# Antibody mutations against a Moorena RelE/ParE family toxin

The target is a type II toxin-antitoxin system RelE/ParE family toxin from Moorena: MTFSMQKSALFMRQWRDYAQNYKNRAGVDVAERFIAAVEQALDFIKNNPYACALYDAGEGYEDLQVYQFRKWRLQGFPHAVLFRLEDNATILVEVLYAHKMHIPSRLMSDMEGI

The starting antibody Fv, with heavy (H:) and light (L:) chains each numbered sequentially, is: VH: QVQLVQSGAEVKKPGSSVKVSCKASGYNFIASSISWVRQAPGQGLEWMGRIIPGLGKTNYAQKFQGRVTITADKSTSTAYMELSSLRSEDTAVYYCARSAFIFTESLPIDYWGQGTTVTVSS VL: QSVLTQPPSASGTPGQRVTISCSGSSSNIGRGVVNWYQQLPGTAPKLLIYDNNNRARGVPDRFSGSKSGTSASLAISGLQSEDEADYYCAAVDWSLRALVFGGGIKLTVL

Predicted complex (target, then binder):
């Protein structure tokens, strides 16, 4: 089954912001490697969405279970892509989070929206 | 097949309330969001608010704050919009509309209900 | 008096390219992204373009979107009679904490 992939505006902004931060702090070469790492992760997810583990948010965040987020870590960088599957045919790429974040509280905060 | 099916047309008197239903099918209702958008005759689109059914979280446009209540019944996959203290300028077609992404930074609405005409007249 | 400004009408002939504009501010288009909706007479709106330049499912390649500064554009190439409709831009406005729409533009295909 070939999946289509849609990326949220939040994910795209996070991608740009992290890349710009690497460019400012560590130079163009590091920023380019980061961009490539995100692209490689998205390619892997597109071809292997079920190989990416369901994210367990843990105690106190059981409400997040209904969304069935899947998580995939970037190679070489401390970030992960969180995504969901819709209709067994569409990948919804939702957020790009740094490893040190408390992901469940950040998911709840980002869901509060406007 | 994503579908949003709304309740039928309503004729209301000023000062009363209306509650429009929106039955969702063909997708995971609790894992997306529902907005309500209205369109007065000959006019443009106006966003009223939205709900994330999985969390029960709502946001309302300031113009409607205090008059609109958006709810969801997860067991029936049905969203509701209730508008109180109706006036003649509330005469409009009311749409429920889905966004697949639960993070609302852009709020793209990819599926719309058929619309419910609410007429407010004395 | 929409927060987002669109001209009230536009026209073109079959096969032509038309561009539909949308002007906003730093609190909406300038800060975020723009979505575009098509509304055929007597029907609900339909998503055409999301997040500035992504075509929604089933939308032909002849529809494209772009954004520059606080303005956005929808381009329709190879204009067809079925493109006759109302077109709305939309964006989140962070000052109003709401989704806002342009006033809509009626496209006539002559």
């Amino acid at each position: 089954m070939t999946f289509s992939m849609q990326k949220s505006a939040l994910f795209m902004r996070q991608w740009r912001d992290y890349a710009q931060n690497y460019k400012n702090r560590a130079g163009v070469d590091v920023a380019e490697r980061f961009i490539a790492a995100v692209e490689q992760a998205l390619d892997f997810i597109k071809n292997n969405p079920y190989a990416c583990a369901l994210y367990d948010a843990g105690e106190g965040y059981e409400d997040l279970q209904v969304y069935q987020f899947r998580k995939w870590r970037l190679q070489g960088f401390p970030h992960a892509v969180l995504f969901r599957l819709e209709d067994n045919a569409t990948i919804l790429v939702e957020v790009l989070y740094a490893h040190k974040m408390h992901i469940p509280s950040r998911l709840m905060s980002d869901m509060e929206g406007i | 097949q994503v579908q949003l099916v709304q309740s039928g047309a309503e004729v209301k008197k000023p000062g009363s309330s209306v509650k429009v239903s929106c039955k969702a099918s063909g997708y995971n209702f609790i894992a997306s969001s529902i907005s309500w958008v209205r369109q007065a005759p000959g006019q443009g689109l106006e966003w009223m608010g939205r709900i994330i059914p999985g969390l029960g979280k709502t946001n309302y446009a300031q113009k409607f704050q205090g008059r609109v209540t958006i709810t969801a019944d997860k067991s029936t996959s049905t969203a509701y919009m209730e508008l109180s203290s109706l006036r003649s300028e509330d005469t409009a077609v009311y749409y429920c509309a889905r966004s697949a992404f639960i993070f609302t930074e852009s709020l793209p609405i990819d599926y719309w209900g058929q619309g419910t005409t609410v007429t407010v007249s004395s | 008096q929409s927060v987002l400004t669109q001209p009230p009408s536009a026209s073109g002939t079959p096969g032509q390219r038309v561009t539909i504009s949308c002007s906003g501010s730093s609190s909406n288009i300038g800060r975020g992204v723009v979505n575009w909706y098509q509304q055929l007479p007597g029907t609900a709106p339909k998503l055409l373009i999301y997040d500035n330049n992504n075509r929604a499912r089933g939308v032909p390649d002849r529809f494209s979107g772009s954004k520059s500064g606080t303005s956005a554009s929808l381009a329709i190439s190879g204009l067809q009679s079925e493109d006759e409709a109302d077109y709305y831009c939309a964006a989140v406005d962070w000052s109003l904490r709401a989704l806002v729409f342009g006033g809509g533009i009626k496209l006539t295909v002559l």

All structures and outcomes here are computed predictions, unverified by measurement.

## The heavy-chain loops

Problem: H:A31 in CDR-H1 rests against target Y67 and hydrogen-bonds through its backbone to target R84. H:G54 in CDR-H2 grazes Y67. Do H:A31V and H:G54A reduce predicted affinity?

Solution: No, they leave it about as it is, and the starting design remains the parent, the best design so far. Both new side chains meet target Y67 and the valine reaches V66, while L:V92 loses target I114. The gains may be minor or offset by that loss.

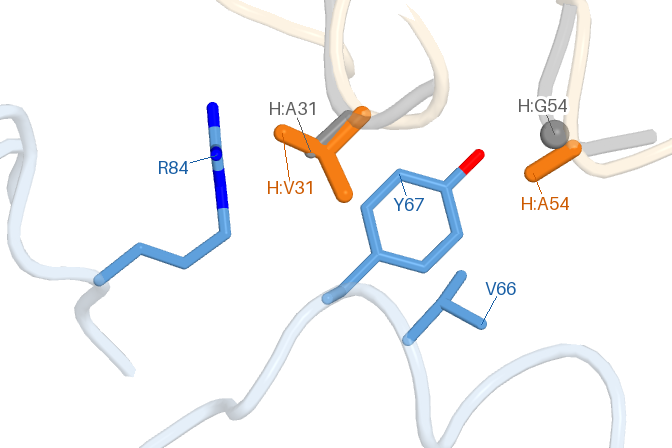
H:A31V and H:G54A beside target V66, Y67 and R84, with old side chains gray, new ones orange and target residues blue. These views use one predicted model apiece and draw its polar contacts as dashes; a bond that most other predictions lack is treated as absent in the text.

Problem: H:S32 in CDR-H1 has no lasting target contact, and H:T104 in CDR-H3 only brushes target G113 and I114. With H:S32N and H:T104V, would the binder be expected to hold on more firmly?

Solution: Yes, more firmly in the model, and this design becomes the parent. H:V104 packs against target G113 and I114 and forms a backbone-to-backbone hydrogen bond with D110, while H:N32 finds no steady partner. H:A100 loses its bond to target R84, and L:V92 its contact with I114. Replacing a hydroxyl with a methyl may seat the loop better against the target's C-terminus, though neither mutation is tested alone.

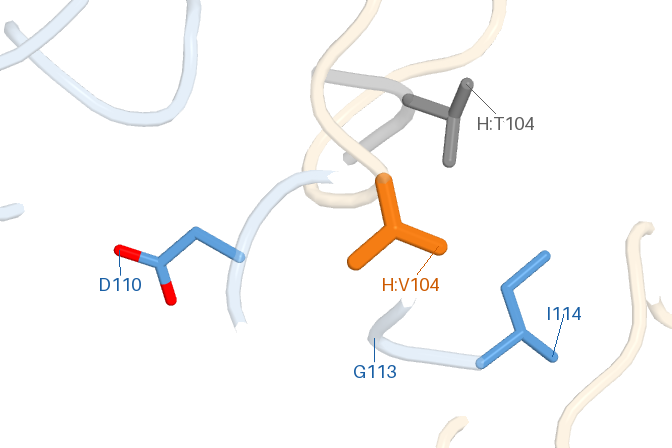
H:T104V with target D110, G113 and I114.

Problem: H:N59 in CDR-H2 hydrogen-bonds to the backbone of target E112. H:F103 in CDR-H3 sits among target L10, F69, E94, V95, L107, D110 and M111. Would H:N59D with H:F103L count as affinity-maturing?

Solution: No, predicted affinity erodes, and the parent stays. H:D59 touches target I114 but loses the hydrogen bond, H:L103 no longer reaches F69, and H:I52 loses M111. New hydrogen bonds from H:L55 and L:D51 do not compensate. Aspartate cannot donate to a backbone carbonyl and leucine fills less space than phenylalanine, so either could be responsible.

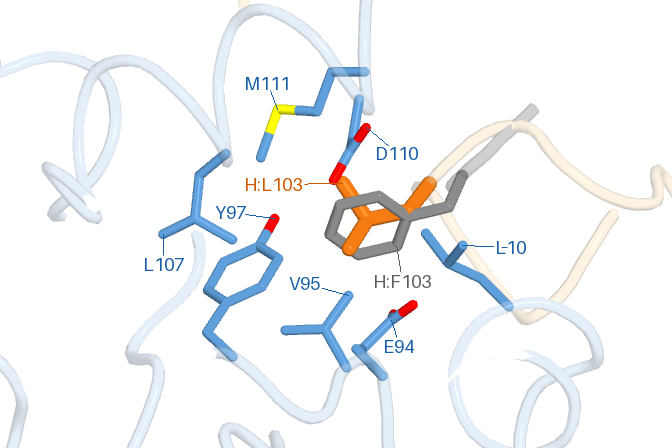
H:F103L among target L10, E94, V95, Y97, L107, D110 and M111.

## Around CDR-L2

Problem: L:D51 in CDR-L2 lightly touches target K7, S8 and A9, while H:N59 bonds to the target's E112 backbone. Do H:N59V and L:D51E bring stronger binding than the parent's?

Solution: No, modelled binding weakens, and neither is kept. The longer L:E51 contacts target A9 and hydrogen-bonds to its backbone, but H:V59 has no steady contact. Both designs that replace H:N59 lose its bond and fare worse, suggesting that the amide matters.

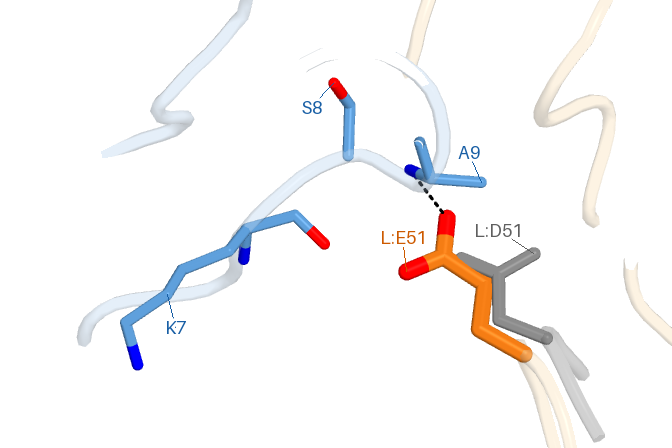
L:D51E beside target K7, S8 and A9.

Problem: Framework residue L:Y50 grazes target Q6, next to where L:D51 skims K7, S8 and A9. Do L:Y50T and L:D51A reduce affinity?

Solution: Yes, they are predicted to reduce it, so the parent stands. Neither smaller side chain keeps a steady target contact, although H:A100 regains its bond to target R84. The original pair may support this edge of the interface more than its faint contacts imply.

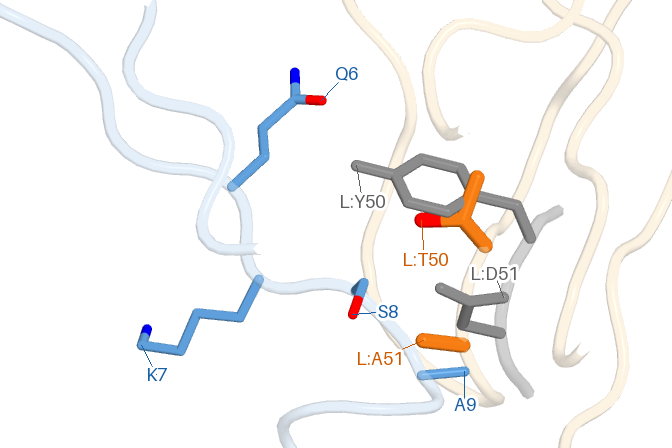
L:Y50T and L:D51A near target Q6, K7, S8 and A9.

## Around CDR-H2

Problem: H:I52 lies against target M111 and E112, and H:G56 has no stable target contact. Given H:I52L and H:G56S, would the binder grip more firmly?

Solution: Yes, the predicted grip is firmer, and this is the new parent. H:L52 touches only target M111, and H:S56 makes no steady contact, so the contacts do not explain the gain. A better-suited loop shape is one possibility.

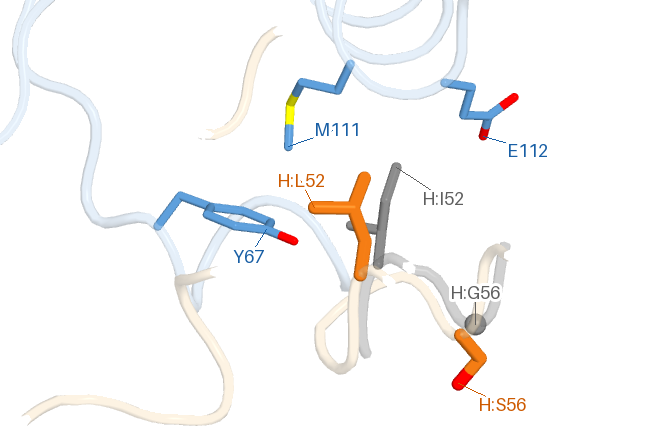
H:I52L and H:G56S with target Y67, M111 and E112.

Problem: H:L55 nestles among target D63, Y67, M108 and M111, and L:R97 in CDR-L3 leans on target I114. Would H:L55K with L:R97I mature affinity?

Solution: No, computed affinity falls sharply, and both are dropped. L:I97 still meets target I114, but H:K55 gives up the leucine's packing for a salt bridge with E112. H:L52 loses target M111, and the hydrogen bonds from H:R50 to M111 and H:A31 to R84 disappear, though other contacts form. A salt bridge probably cannot repay the loss of this largely hydrophobic patch.

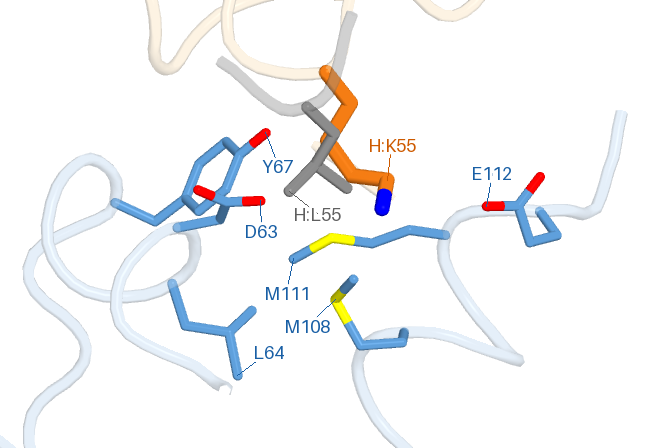
H:L55K with target D63, L64, Y67, M108, M111 and E112.

Problem: H:L55 covers that same patch in the parent, while L:D93 in CDR-L3 has no steady target partner. Do H:L55F and L:D93G produce stronger binding?

Solution: No, binding is predicted to weaken, and the parent is retained. H:F55 contacts target L64, Y67, M108 and M111, but H:I102 loses R84 and H:F103 loses F69 and L107. The bulkier ring may shift how CDR-H3 sits, or the glycine may loosen CDR-L3.

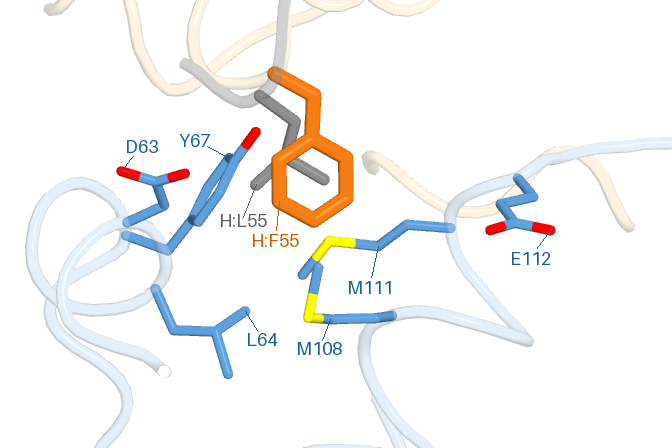
H:L55F with target D63, L64, Y67, M108, M111 and E112.

Problem: H:A31 touches target Y67 and bonds to R84, while H:L55 contacts Y67 along with D63, M108 and M111. Do H:A31L and H:L55N lower affinity?

Solution: Yes, expected affinity drops, and neither carries forward. H:L31 keeps the alanine's contacts, but H:N55 merely grazes target Y67. Polar asparagine probably suits the methionine-lined surface poorly, and new contacts from L:V92 and L:W94 to target I114 do not rescue the design.

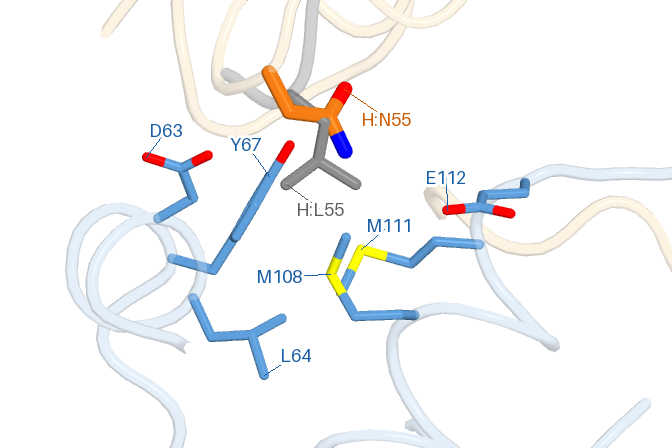
H:L55N with target D63, L64, Y67, M108, M111 and E112.

Problem: H:N32 brushes target R84 and E86, and H:K57 lies against target E112, forming a salt bridge. With the reversion H:N32S plus H:K57H, would the binder hold on more firmly?

Solution: Yes, the model predicts a firmer hold, and this design becomes the parent. H:H57 stays against target E112 and hydrogen-bonds to its backbone, while H:S32 has no steady contact. A compact ring may hold its position at less cost than a flexible lysine, although the reversion could also contribute.

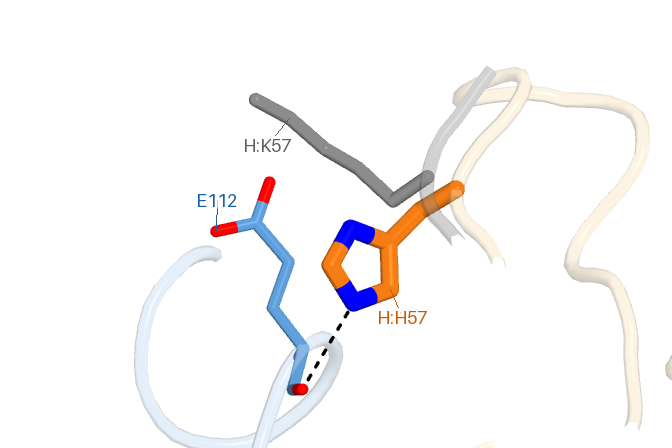
H:K57H beside target E112.

## The CDR3 loops and their neighbours

Problem: L:Y50 skims target Q6, and L:R97 rests on target I114 and hydrogen-bonds to its backbone. Would L:Y50H with L:R97S be an affinity-maturing change?

Solution: No, predicted affinity stays about flat, and the parent is unchanged. L:H50 makes no lasting contact, L:S97 touches target I114 without the bond, and H:N59 also reaches I114. The arginine's hydrogen bond appears dispensable here.

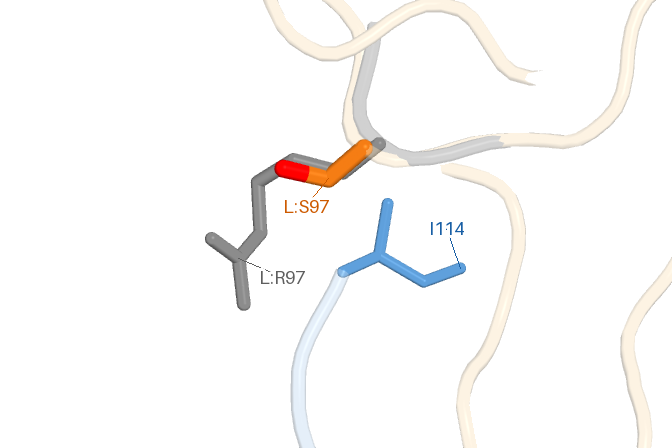
L:R97S beside target I114.

Problem: In CDR-H3, the backbone of H:A100 bonds to target R84, and H:I102 contacts target Y67, R84 and M111. Do H:A100K and H:I102F strengthen binding?

Solution: No, modelled binding roughly matches that of the parent, which stays. H:K100 trades the bond to target R84 for one to Q6, and H:F102 keeps the isoleucine's partners. H:F103 loses target F69, while H:W47 and H:L107 gain I114. These exchanges plausibly cancel.

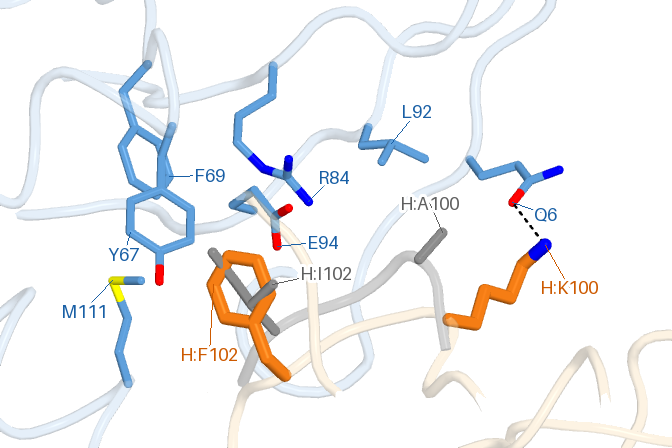
H:A100K and H:I102F with target Q6, Y67, F69, R84, L92, E94 and M111.

Problem: H:G54 makes glancing contact with target D63, V66 and Y67, and H:I102 sits against Y67, R84 and M111. Do H:G54W and H:I102Y reduce affinity?

Solution: Yes, the predicted loss is large, and both are discarded. H:W54 packs against target D63, V66 and Y67 and hydrogen-bonds to D63. H:Y102 adds target F69 and a hydrogen bond to R84, while H:A31 loses its own bond to R84. These richer contacts do not account for the outcome. Replacing glycine with so large a residue may strain the loop, or burying the tyrosine hydroxyl may be costly.

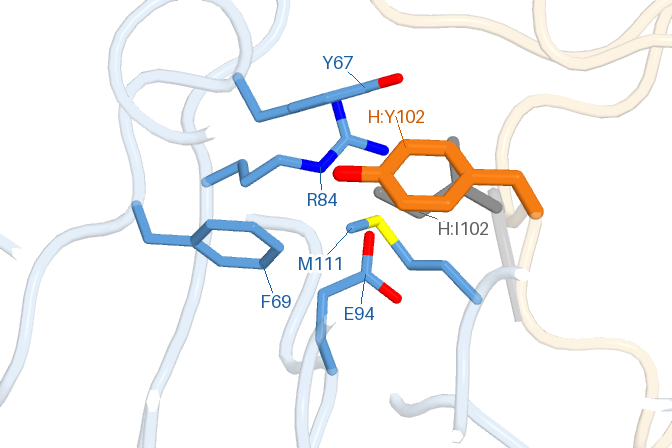
H:I102Y among target Y67, F69, R84, E94 and M111.

Problem: H:L55 covers target D63, Y67, M108 and M111 and bonds through its backbone to Y67. H:H57 touches target E112 and bonds to that residue's backbone. With H:L55Y and H:H57K, would the hold be firmer?

Solution: No, it is predicted to be less firm, and the parent remains. H:Y55 meets target D63, M108 and E112 but loses Y67 and M111, and H:K57 touches E112 without the hydrogen bond. Tyrosine probably fits the patch less well than leucine, and losing the histidine may add to the cost.

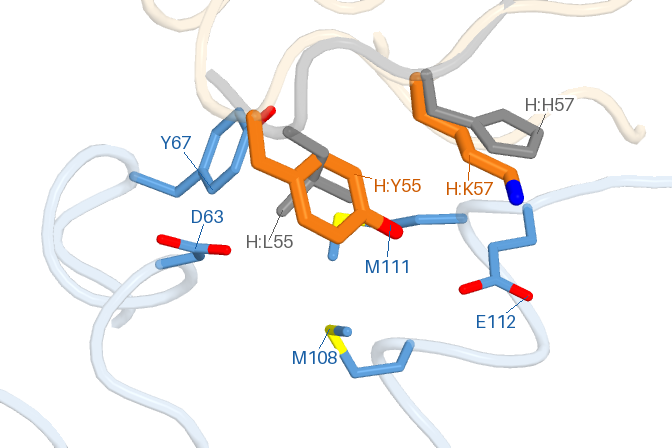
H:L55Y and H:H57K with target D63, Y67, M108, M111 and E112.

## The whole interface

The best design carries H:I52L, H:G56S, H:K57H and H:T104V, and is predicted to bind far better than the start: VH: QVQLVQSGAEVKKPGSSVKVSCKASGYNFIASSISWVRQAPGQGLEWMGRILPGLSHTNYAQKFQGRVTITADKSTSTAYMELSSLRSEDTAVYYCARSAFIFVESLPIDYWGQGTTVTVSS VL: QSVLTQPPSASGTPGQRVTISCSGSSSNIGRGVVNWYQQLPGTAPKLLIYDNNNRARGVPDRFSGSKSGTSASLAISGLQSEDEADYYCAAVDWSLRALVFGGGIKLTVL

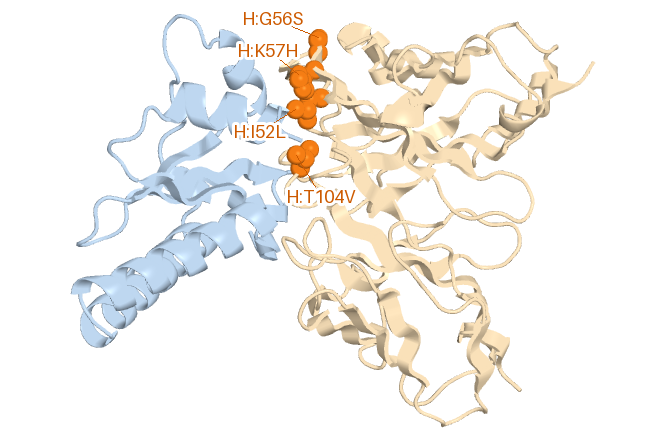
The final complex, with the target pale blue, the binder pale orange and side chains that differ from the start as orange spheres.

The predictions favor a hydrophobic CDR-H3. H:F101 lies on target Q6, K7, S8, L92 and E94, H:I102 on Y67, R84 and M111, H:F103 in the pocket around L10 and F69, and H:V104 on G113 and I114. Salt bridges from H:R98 to target E86 and H:E105 to target R13 flank this core, though neither they nor H:F101 are tested by mutation.

In CDR-H2, the predictions favor leucines at H:52 and H:55 against target M111, with H:L55 also covering Y67 and M108. They also favor histidine at H:57 and asparagine at H:59, both able to hydrogen-bond to the target's E112 backbone. On the light chain, L:D51 near target A9 seems worth keeping, while L:R97 appears to tolerate serine.

The model disfavors designs with charged, polar or aromatic replacements for H:L55, leucine in place of H:F103, or H:G54W combined with H:I102Y. Because the mutations all come in pairs, each preference at a single position remains an inference.